A binder at this site on a DUF4160 domain-containing protein faces a mixed chemical problem. Nonpolar side chains on the target's strands lie close to loops rich in charged and polar groups, and a nanobody has to accommodate both kinds of surface. Nothing here was measured: all structures and binding effects are computational predictions.

Target: MVSIFEKKDPRRNWRGYDFILRPGEFAEDPNKEIHIHVIGEKGSMKVRLNPPERDKSQETDLSLSEQRKIEKFIQENLTDIKQKIKKELTNRNIKTNRPF

Starting nanobody: QVQLQESGGGLVQPGGSLRLSCAASGFDISNYWMGWFRQAPGKEREFVAASSYEFPLTNYADSVKGRFTISTDNAKNTVYLQMNSLNSGDTAVYYCAAQDIYALSRRRPKSYAYWGQGTQVTVSS

Numbering runs sequentially along each chain rather than by an antibody scheme. The nanobody meets the target through its CDR2 and CDR3 loops. Each step mutates the working design, meaning the best nanobody so far.

The first step changes leucine 57 to glycine, arginine 106 to glutamine and arginine 108 to tyrosine, and predicted binding gets much worse. Beforehand, Leu57 in CDR2 rests on the target's Gly40 and Glu41. In CDR3, Arg106 hydrogen bonds to the backbone of both and to target Ser44 and Asp61, while Arg108 lies against target Glu59. The variant cannot be placed reliably, no single mutation can be blamed, and the starting design stays.

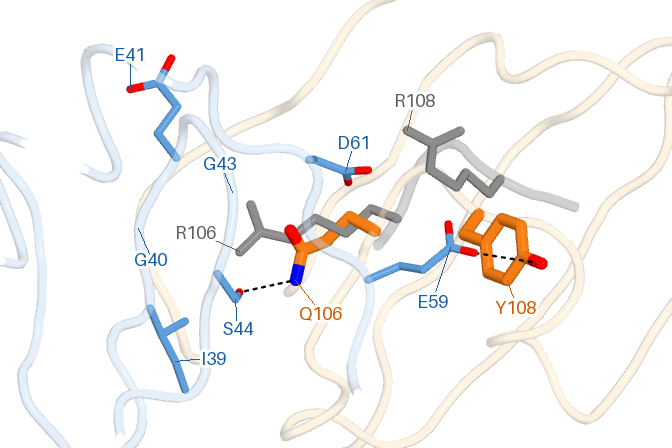
Arginine 106 to glutamine and arginine 108 to tyrosine near target Gly40, Glu41, Ser44 and Glu59, with old side chains gray, new ones orange and target residues blue. Here and below, any dashes link polar atoms that lie close in one sampled model; some don't hold up in repeat predictions, and the text doesn't count them.

With the working design as the baseline, leucine 57 to valine, leucine 104 to phenylalanine and arginine 106 to glutamine sharply lower predicted affinity. The original Leu104, in CDR3, sits against target Ser44, Met45 and Gln58. Again no dependable complex emerges, and the set is dropped. Both steps so far remove Arg106, but both also alter Leu57.

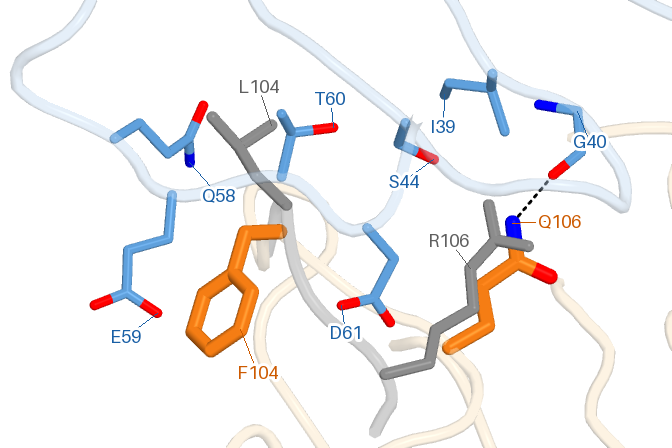
Leucine 104 to phenylalanine and arginine 106 to glutamine near target Gly40, Ser44, Gln58 and Asp61.

In the leucine 104 to arginine variant, the modelled bond with the target is weaker than in the working design. Arg104 gives up the leucine's contacts and forms salt bridges with target Glu59 and Asp61, while the backbones of binder Arg106 and Arg107 lose their hydrogen bonds to Asp61. The new charge pairs seem not to repay this disturbance, and leucine is retained.

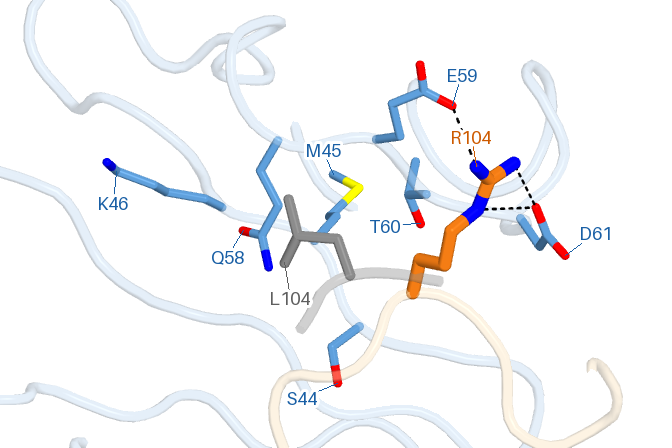
Leucine 104 to arginine near target Ser44, Met45, Glu59 and Asp61.

Changing phenylalanine 55 to serine, leucine 57 to methionine and leucine 104 to phenylalanine is a severe downgrade to predicted binding. Phe55 in CDR2 ordinarily covers target Met1 and Ile39, a nonpolar surface that serine is poorly suited to bury. The variant's position on the target is too uncertain to test that explanation, and all three mutations are discarded.

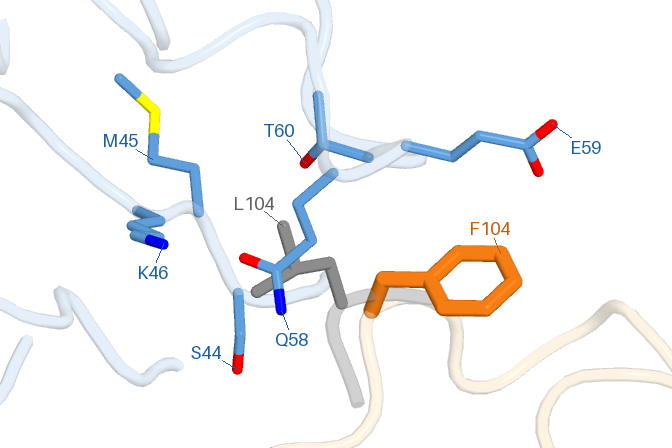
Leucine 104 to phenylalanine near target Ser44, Met45 and Gln58.

Predicted binding under tyrosine 102 to phenylalanine is improved. This CDR3 ring keeps its contacts with target Met1, Arg22, His37 and Ile39 and adds Ile20. The tyrosine hydroxyl has no evident hydrogen-bond partner on the target, so removing it probably lets the ring settle into a largely nonpolar patch. Phe102 joins the working design.

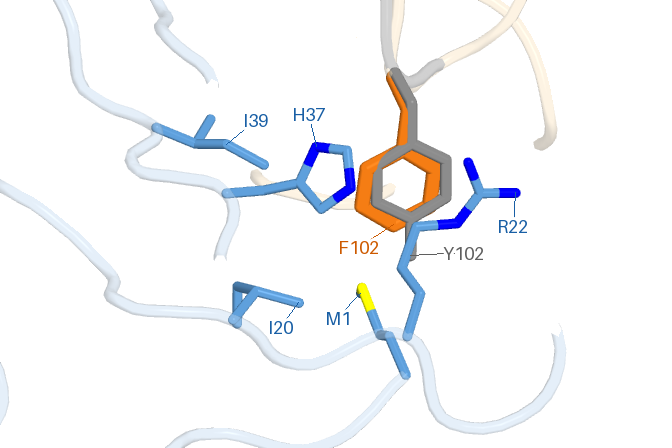
Tyrosine 102 to phenylalanine among target Met1, Ile20, Arg22, His37 and Ile39.

Once serine 111 is changed to tyrosine, the nanobody is expected to bind more tightly. The serine, late in CDR3, has no lasting contact with the target. Tyrosine reaches target Glu59, lying against it and hydrogen bonding to its backbone, and binder Lys110 gains a salt bridge to the same glutamate. The longer side chain appears to extend the interface, and it is carried forward.

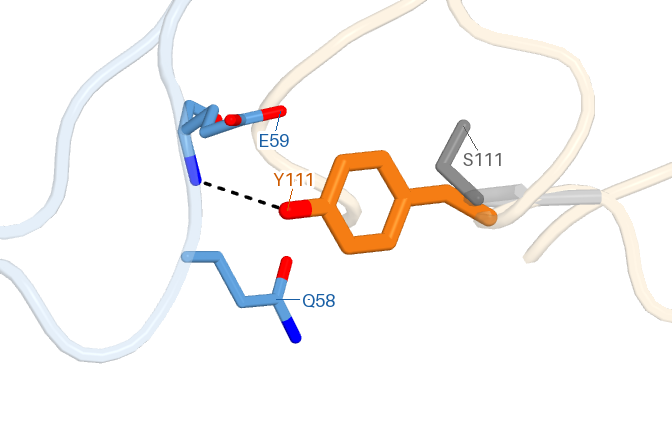
Serine 111 to tyrosine beside target Gln58 and Glu59.

When it comes to serine 105 to glycine, arginine 106 to isoleucine and tyrosine 111 to alanine, predicted binding gets far worse. These CDR3 mutations remove the hydroxyl that can bond to target Asp61, the arginine's polar head and the ring against target Glu59. No reliable arrangement is found, the losses cannot be separated, and the set is rejected.

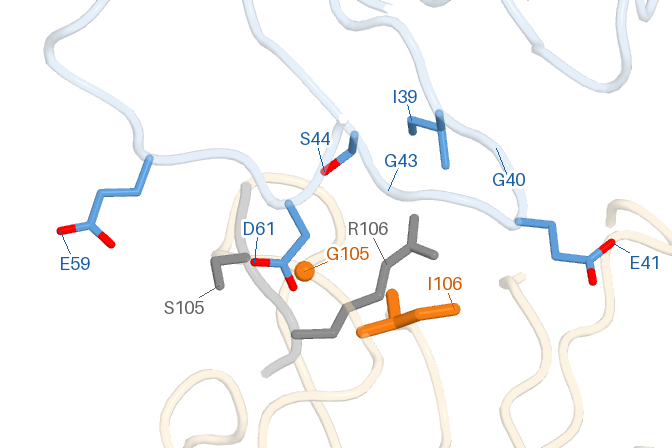
Arginine 106 to isoleucine and serine 105 to glycine near target Gly40, Glu41, Ser44 and Asp61.

Against the working design, phenylalanine 102 to serine greatly lowers computed affinity. Serine keeps no steady hold on the patch around target Ile20, His37 and Ile39, and binder Leu57 and Arg106 both lose contact with target Glu41. A new hydrogen bond from binder Arg108 to the backbone of target Thr60 does not compensate. The ring probably supports neighboring contacts as well as its own, and it stays.

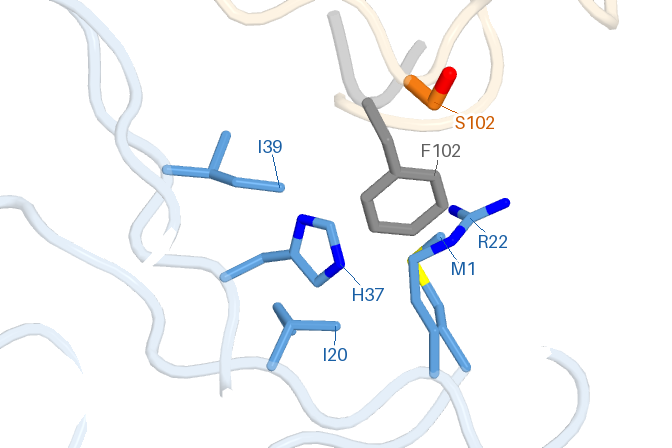
Phenylalanine 102 to serine among target Met1, Ile20, Arg22, His37 and Ile39.

With alanine 103 to aspartate, leucine 104 to glutamate and serine 105 to histidine, the modelled bond is about as strong as before. Asp103 hydrogen bonds to target Gln58, and His105 maintains a bond to target Asp61. Glu104 reaches further than leucine, bonding to the backbone of target Lys46 and forming a salt bridge with target Arg54. Meanwhile binder Arg108 leaves target Glu59. Burying new charges may offset the added bonds, and the set is not adopted.

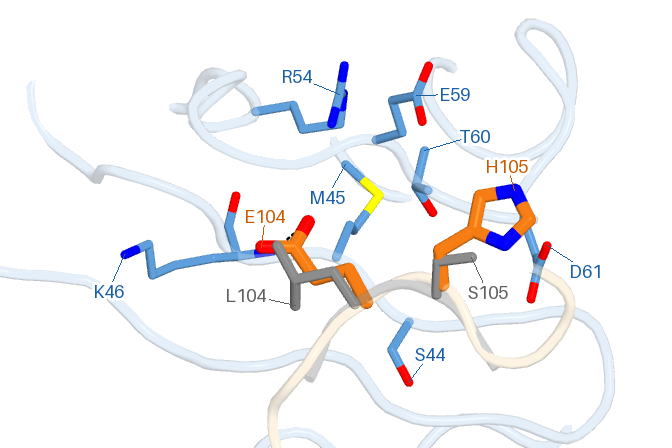
Leucine 104 to glutamate and serine 105 to histidine near target Lys46, Arg54, Thr60 and Asp61.

Leucine 57 to histidine is neutral for predicted binding. Histidine rests on target Gly40 and Glu41 just as leucine does, suggesting that this CDR2 contact does not require a purely nonpolar side chain. Leucine remains.

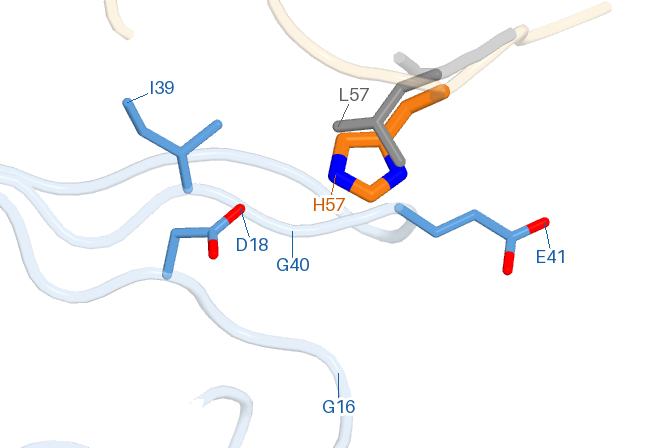
Leucine 57 to histidine beside target Gly40 and Glu41.

Computed binding under tyrosine 111 to tryptophan is badly impaired. Tryptophan only grazes target Glu59 and loses the hydrogen bond to its backbone, while binder Arg106 loses its bond to the backbone of target Glu41. Extra CDR2 contacts do not rescue the variant. The bulkier ring, lacking a hydroxyl, probably fits this edge poorly, and tyrosine is kept.

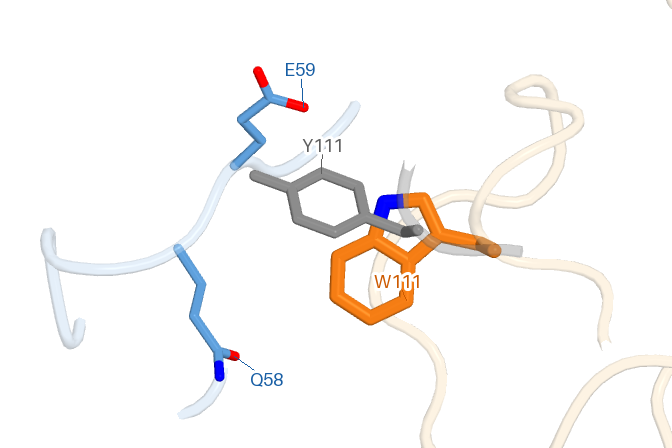
Tyrosine 111 to tryptophan beside target Gln58 and Glu59.

With aspartate 28 to threonine, leucine 104 to asparagine and arginine 108 to lysine in place, the nanobody is predicted to bind more tightly. Position 28, in CDR1, has no regular target contact either way. Asn104 still touches target Met45 and Gln58, and its backbone now hydrogen bonds to Gln58. Lys108 stays against target Glu59 without the salt bridge that arginine makes in the working design. The new hydrogen bond may help, but no mutation is isolated, and all three are carried forward.

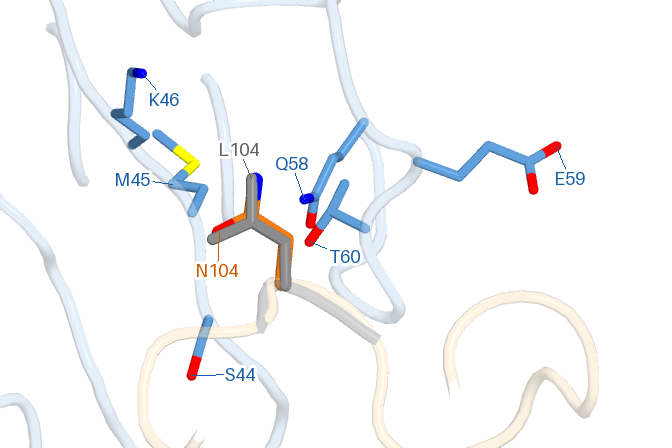
Leucine 104 to asparagine near target Ser44, Met45 and Gln58.

For threonine 58 to asparagine, phenylalanine 102 to valine and tyrosine 111 to leucine, predicted binding gets much worse. Binder position 58, in CDR2, only brushes target Glu41 in either form. Val102 touches target Arg22 and His37 but misses Met1, Ile20 and Ile39, and Leu111 disengages from target Glu59. Either lost ring could account for the decline, and the set is dropped.

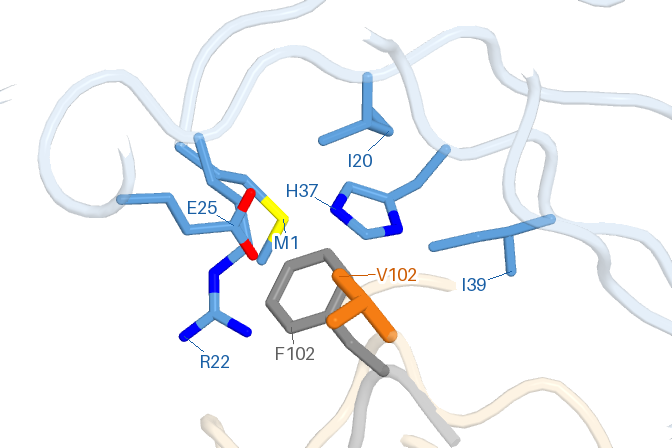
Phenylalanine 102 to valine among target Met1, Ile20, Arg22, His37 and Ile39.

Relative to the working design, alanine 103 to proline lowers predicted affinity by a wide margin. Both residues make only glancing contact with the target, but neighboring binder Asn104 comes away from target Met45, and new polar contacts appear elsewhere. These changes hardly explain so large an effect. Proline may constrain the CDR3 backbone unfavorably, and alanine stays.

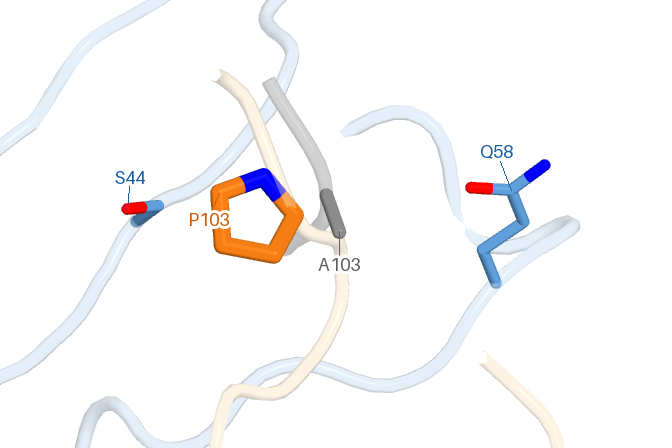
Alanine 103 to proline near target Ser44 and Gln58.

In the isoleucine 29 to valine variant, modelled binding is about as strong as in the working design. Neither side chain engages the target from this CDR1 position, which fits the lack of effect. The mutation is not kept.

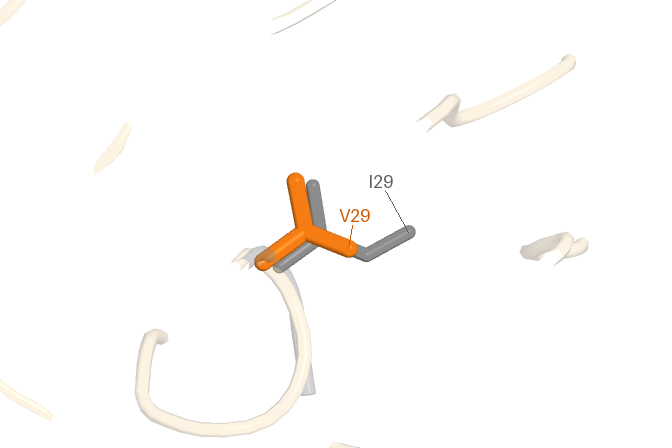
Isoleucine 29 to valine, with no target residue close enough to be drawn.

Arginine 106 to aspartate is a major downgrade to predicted binding, and here the position is tested alone. Arginine can donate hydrogen bonds to the backbone oxygens of target Gly40 and Glu41 and to Ser44. Aspartate is shorter, cannot act as that donor and brings negative charge near target Glu41 and Asp61. This plausibly explains why the variant finds no dependable placement, and arginine is retained.

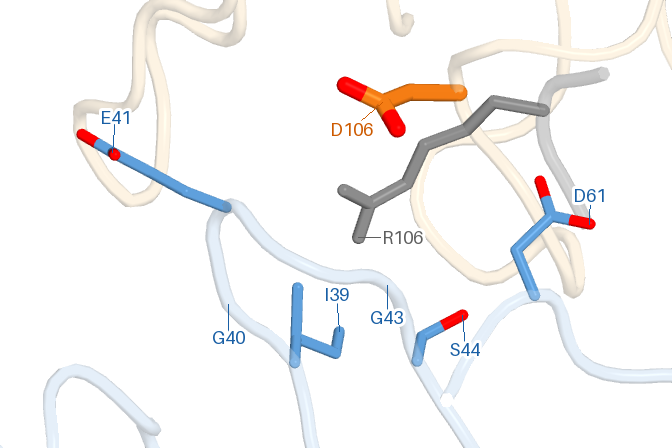
Arginine 106 to aspartate near target Gly40, Glu41, Gly43, Ser44 and Asp61.

Predicted binding under glutamine 99 to isoleucine is preserved. Neither residue engages the target from the base of CDR3. Binder Phe55, Leu57 and Asn104 gain some packing while Tyr111 loses its bond to the backbone of target Glu59, changes that may cancel. The working design is unchanged.

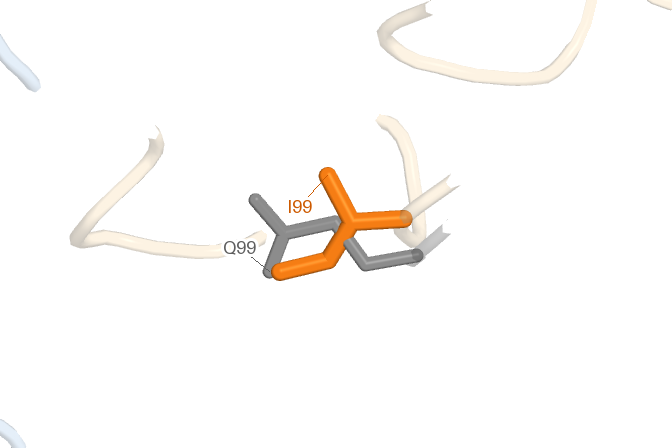
Glutamine 99 to isoleucine, with no target residue close enough to be drawn.

Once asparagine 104 becomes glutamine, the nanobody is expected to bind more tightly. The longer residue keeps its contact with target Met45 and its bond to Gln58. It adds hydrogen bonds to target Arg54 and the backbones of Lys46, Asp55 and Asp61, although binder Lys108 and Tyr111 give up some interaction with target Glu59. An extra methylene apparently brings the amide within reach of these partners, where it can both donate and accept without the charge of arginine or glutamate. Gln104 is adopted.

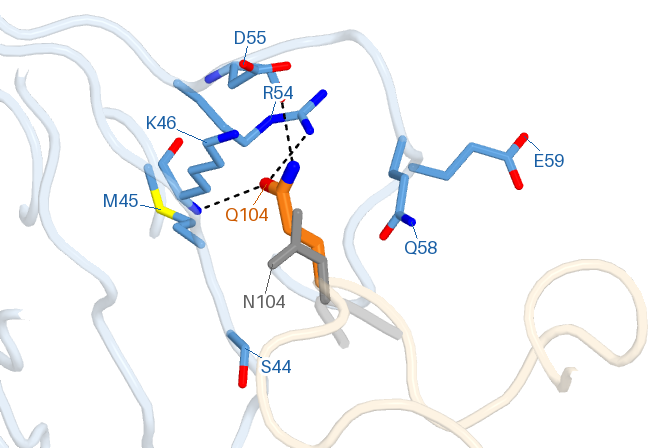
Asparagine 104 to glutamine among target Met45, Lys46, Arg54, Asp55 and Gln58.

In the case of aspartate 100 to asparagine, predicted binding stays about where it was. A marginal contact between this CDR3 residue and target Arg22 disappears, and binder Tyr111 regains a hydrogen bond to target Glu59. The charge seems to contribute little, and the mutation is not taken up.

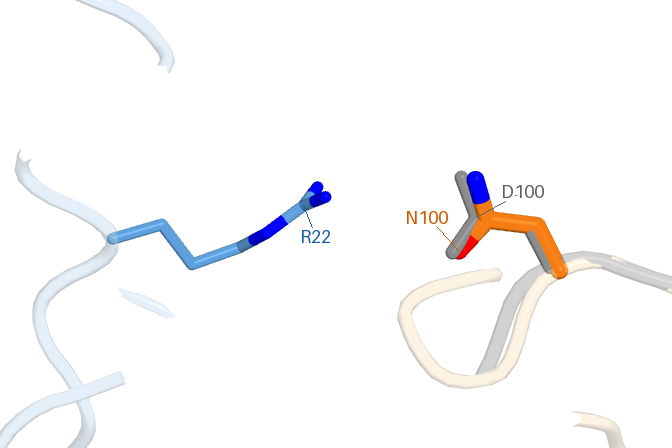
Aspartate 100 to asparagine near target Arg22.

The best design overall carries Thr28, Phe102, Gln104, Lys108 and Tyr111. It is predicted to bind far better than the starting nanobody, and its interface is modelled with confidence.

Final nanobody: QVQLQESGGGLVQPGGSLRLSCAASGFTISNYWMGWFRQAPGKEREFVAASSYEFPLTNYADSVKGRFTISTDNAKNTVYLQMNSLNSGDTAVYYCAAQDIFAQSRRKPKYYAYWGQGTQVTVSS

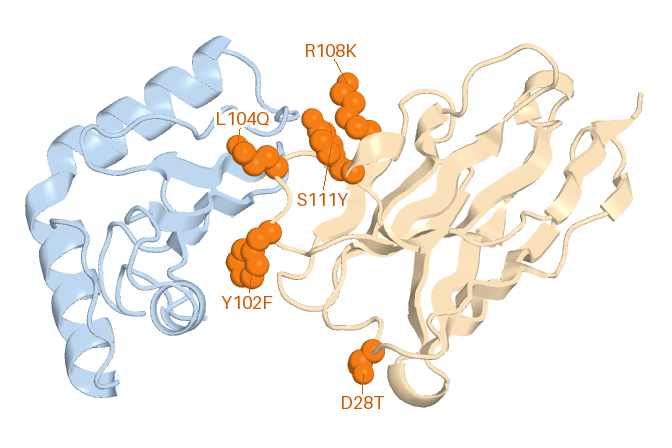
The whole final complex, with the target pale blue, the binder pale orange and side chains that differ from the start as orange spheres.

The predictions favor a binder that carries the interface on four CDR3 positions. Position 102 calls for a nonpolar aromatic ring over target Met1, Ile20, Arg22, His37 and Ile39. Position 104 does best with a long, neutral amide reaching target Lys46, Arg54 and Asp55. Position 106 favors arginine, whose donors meet the target backbone at Gly40, Glu41 and Gly43, and position 111 favors tyrosine against target Glu59. Support comes from binder Ser105 and Arg107 at target Asp61, and from CDR2, where Phe55 covers target Met1 and Ile39 and position 57 accepts leucine or histidine.

The predictions argue against a small side chain at 102, proline at 103, arginine at 104, aspartate at 106 and tryptophan at 111, and every variant lacking Arg106 fares very poorly. Additional salt bridges do not by themselves improve modelled binding on this target, where fit and well-placed hydrogen bonds appear to matter more.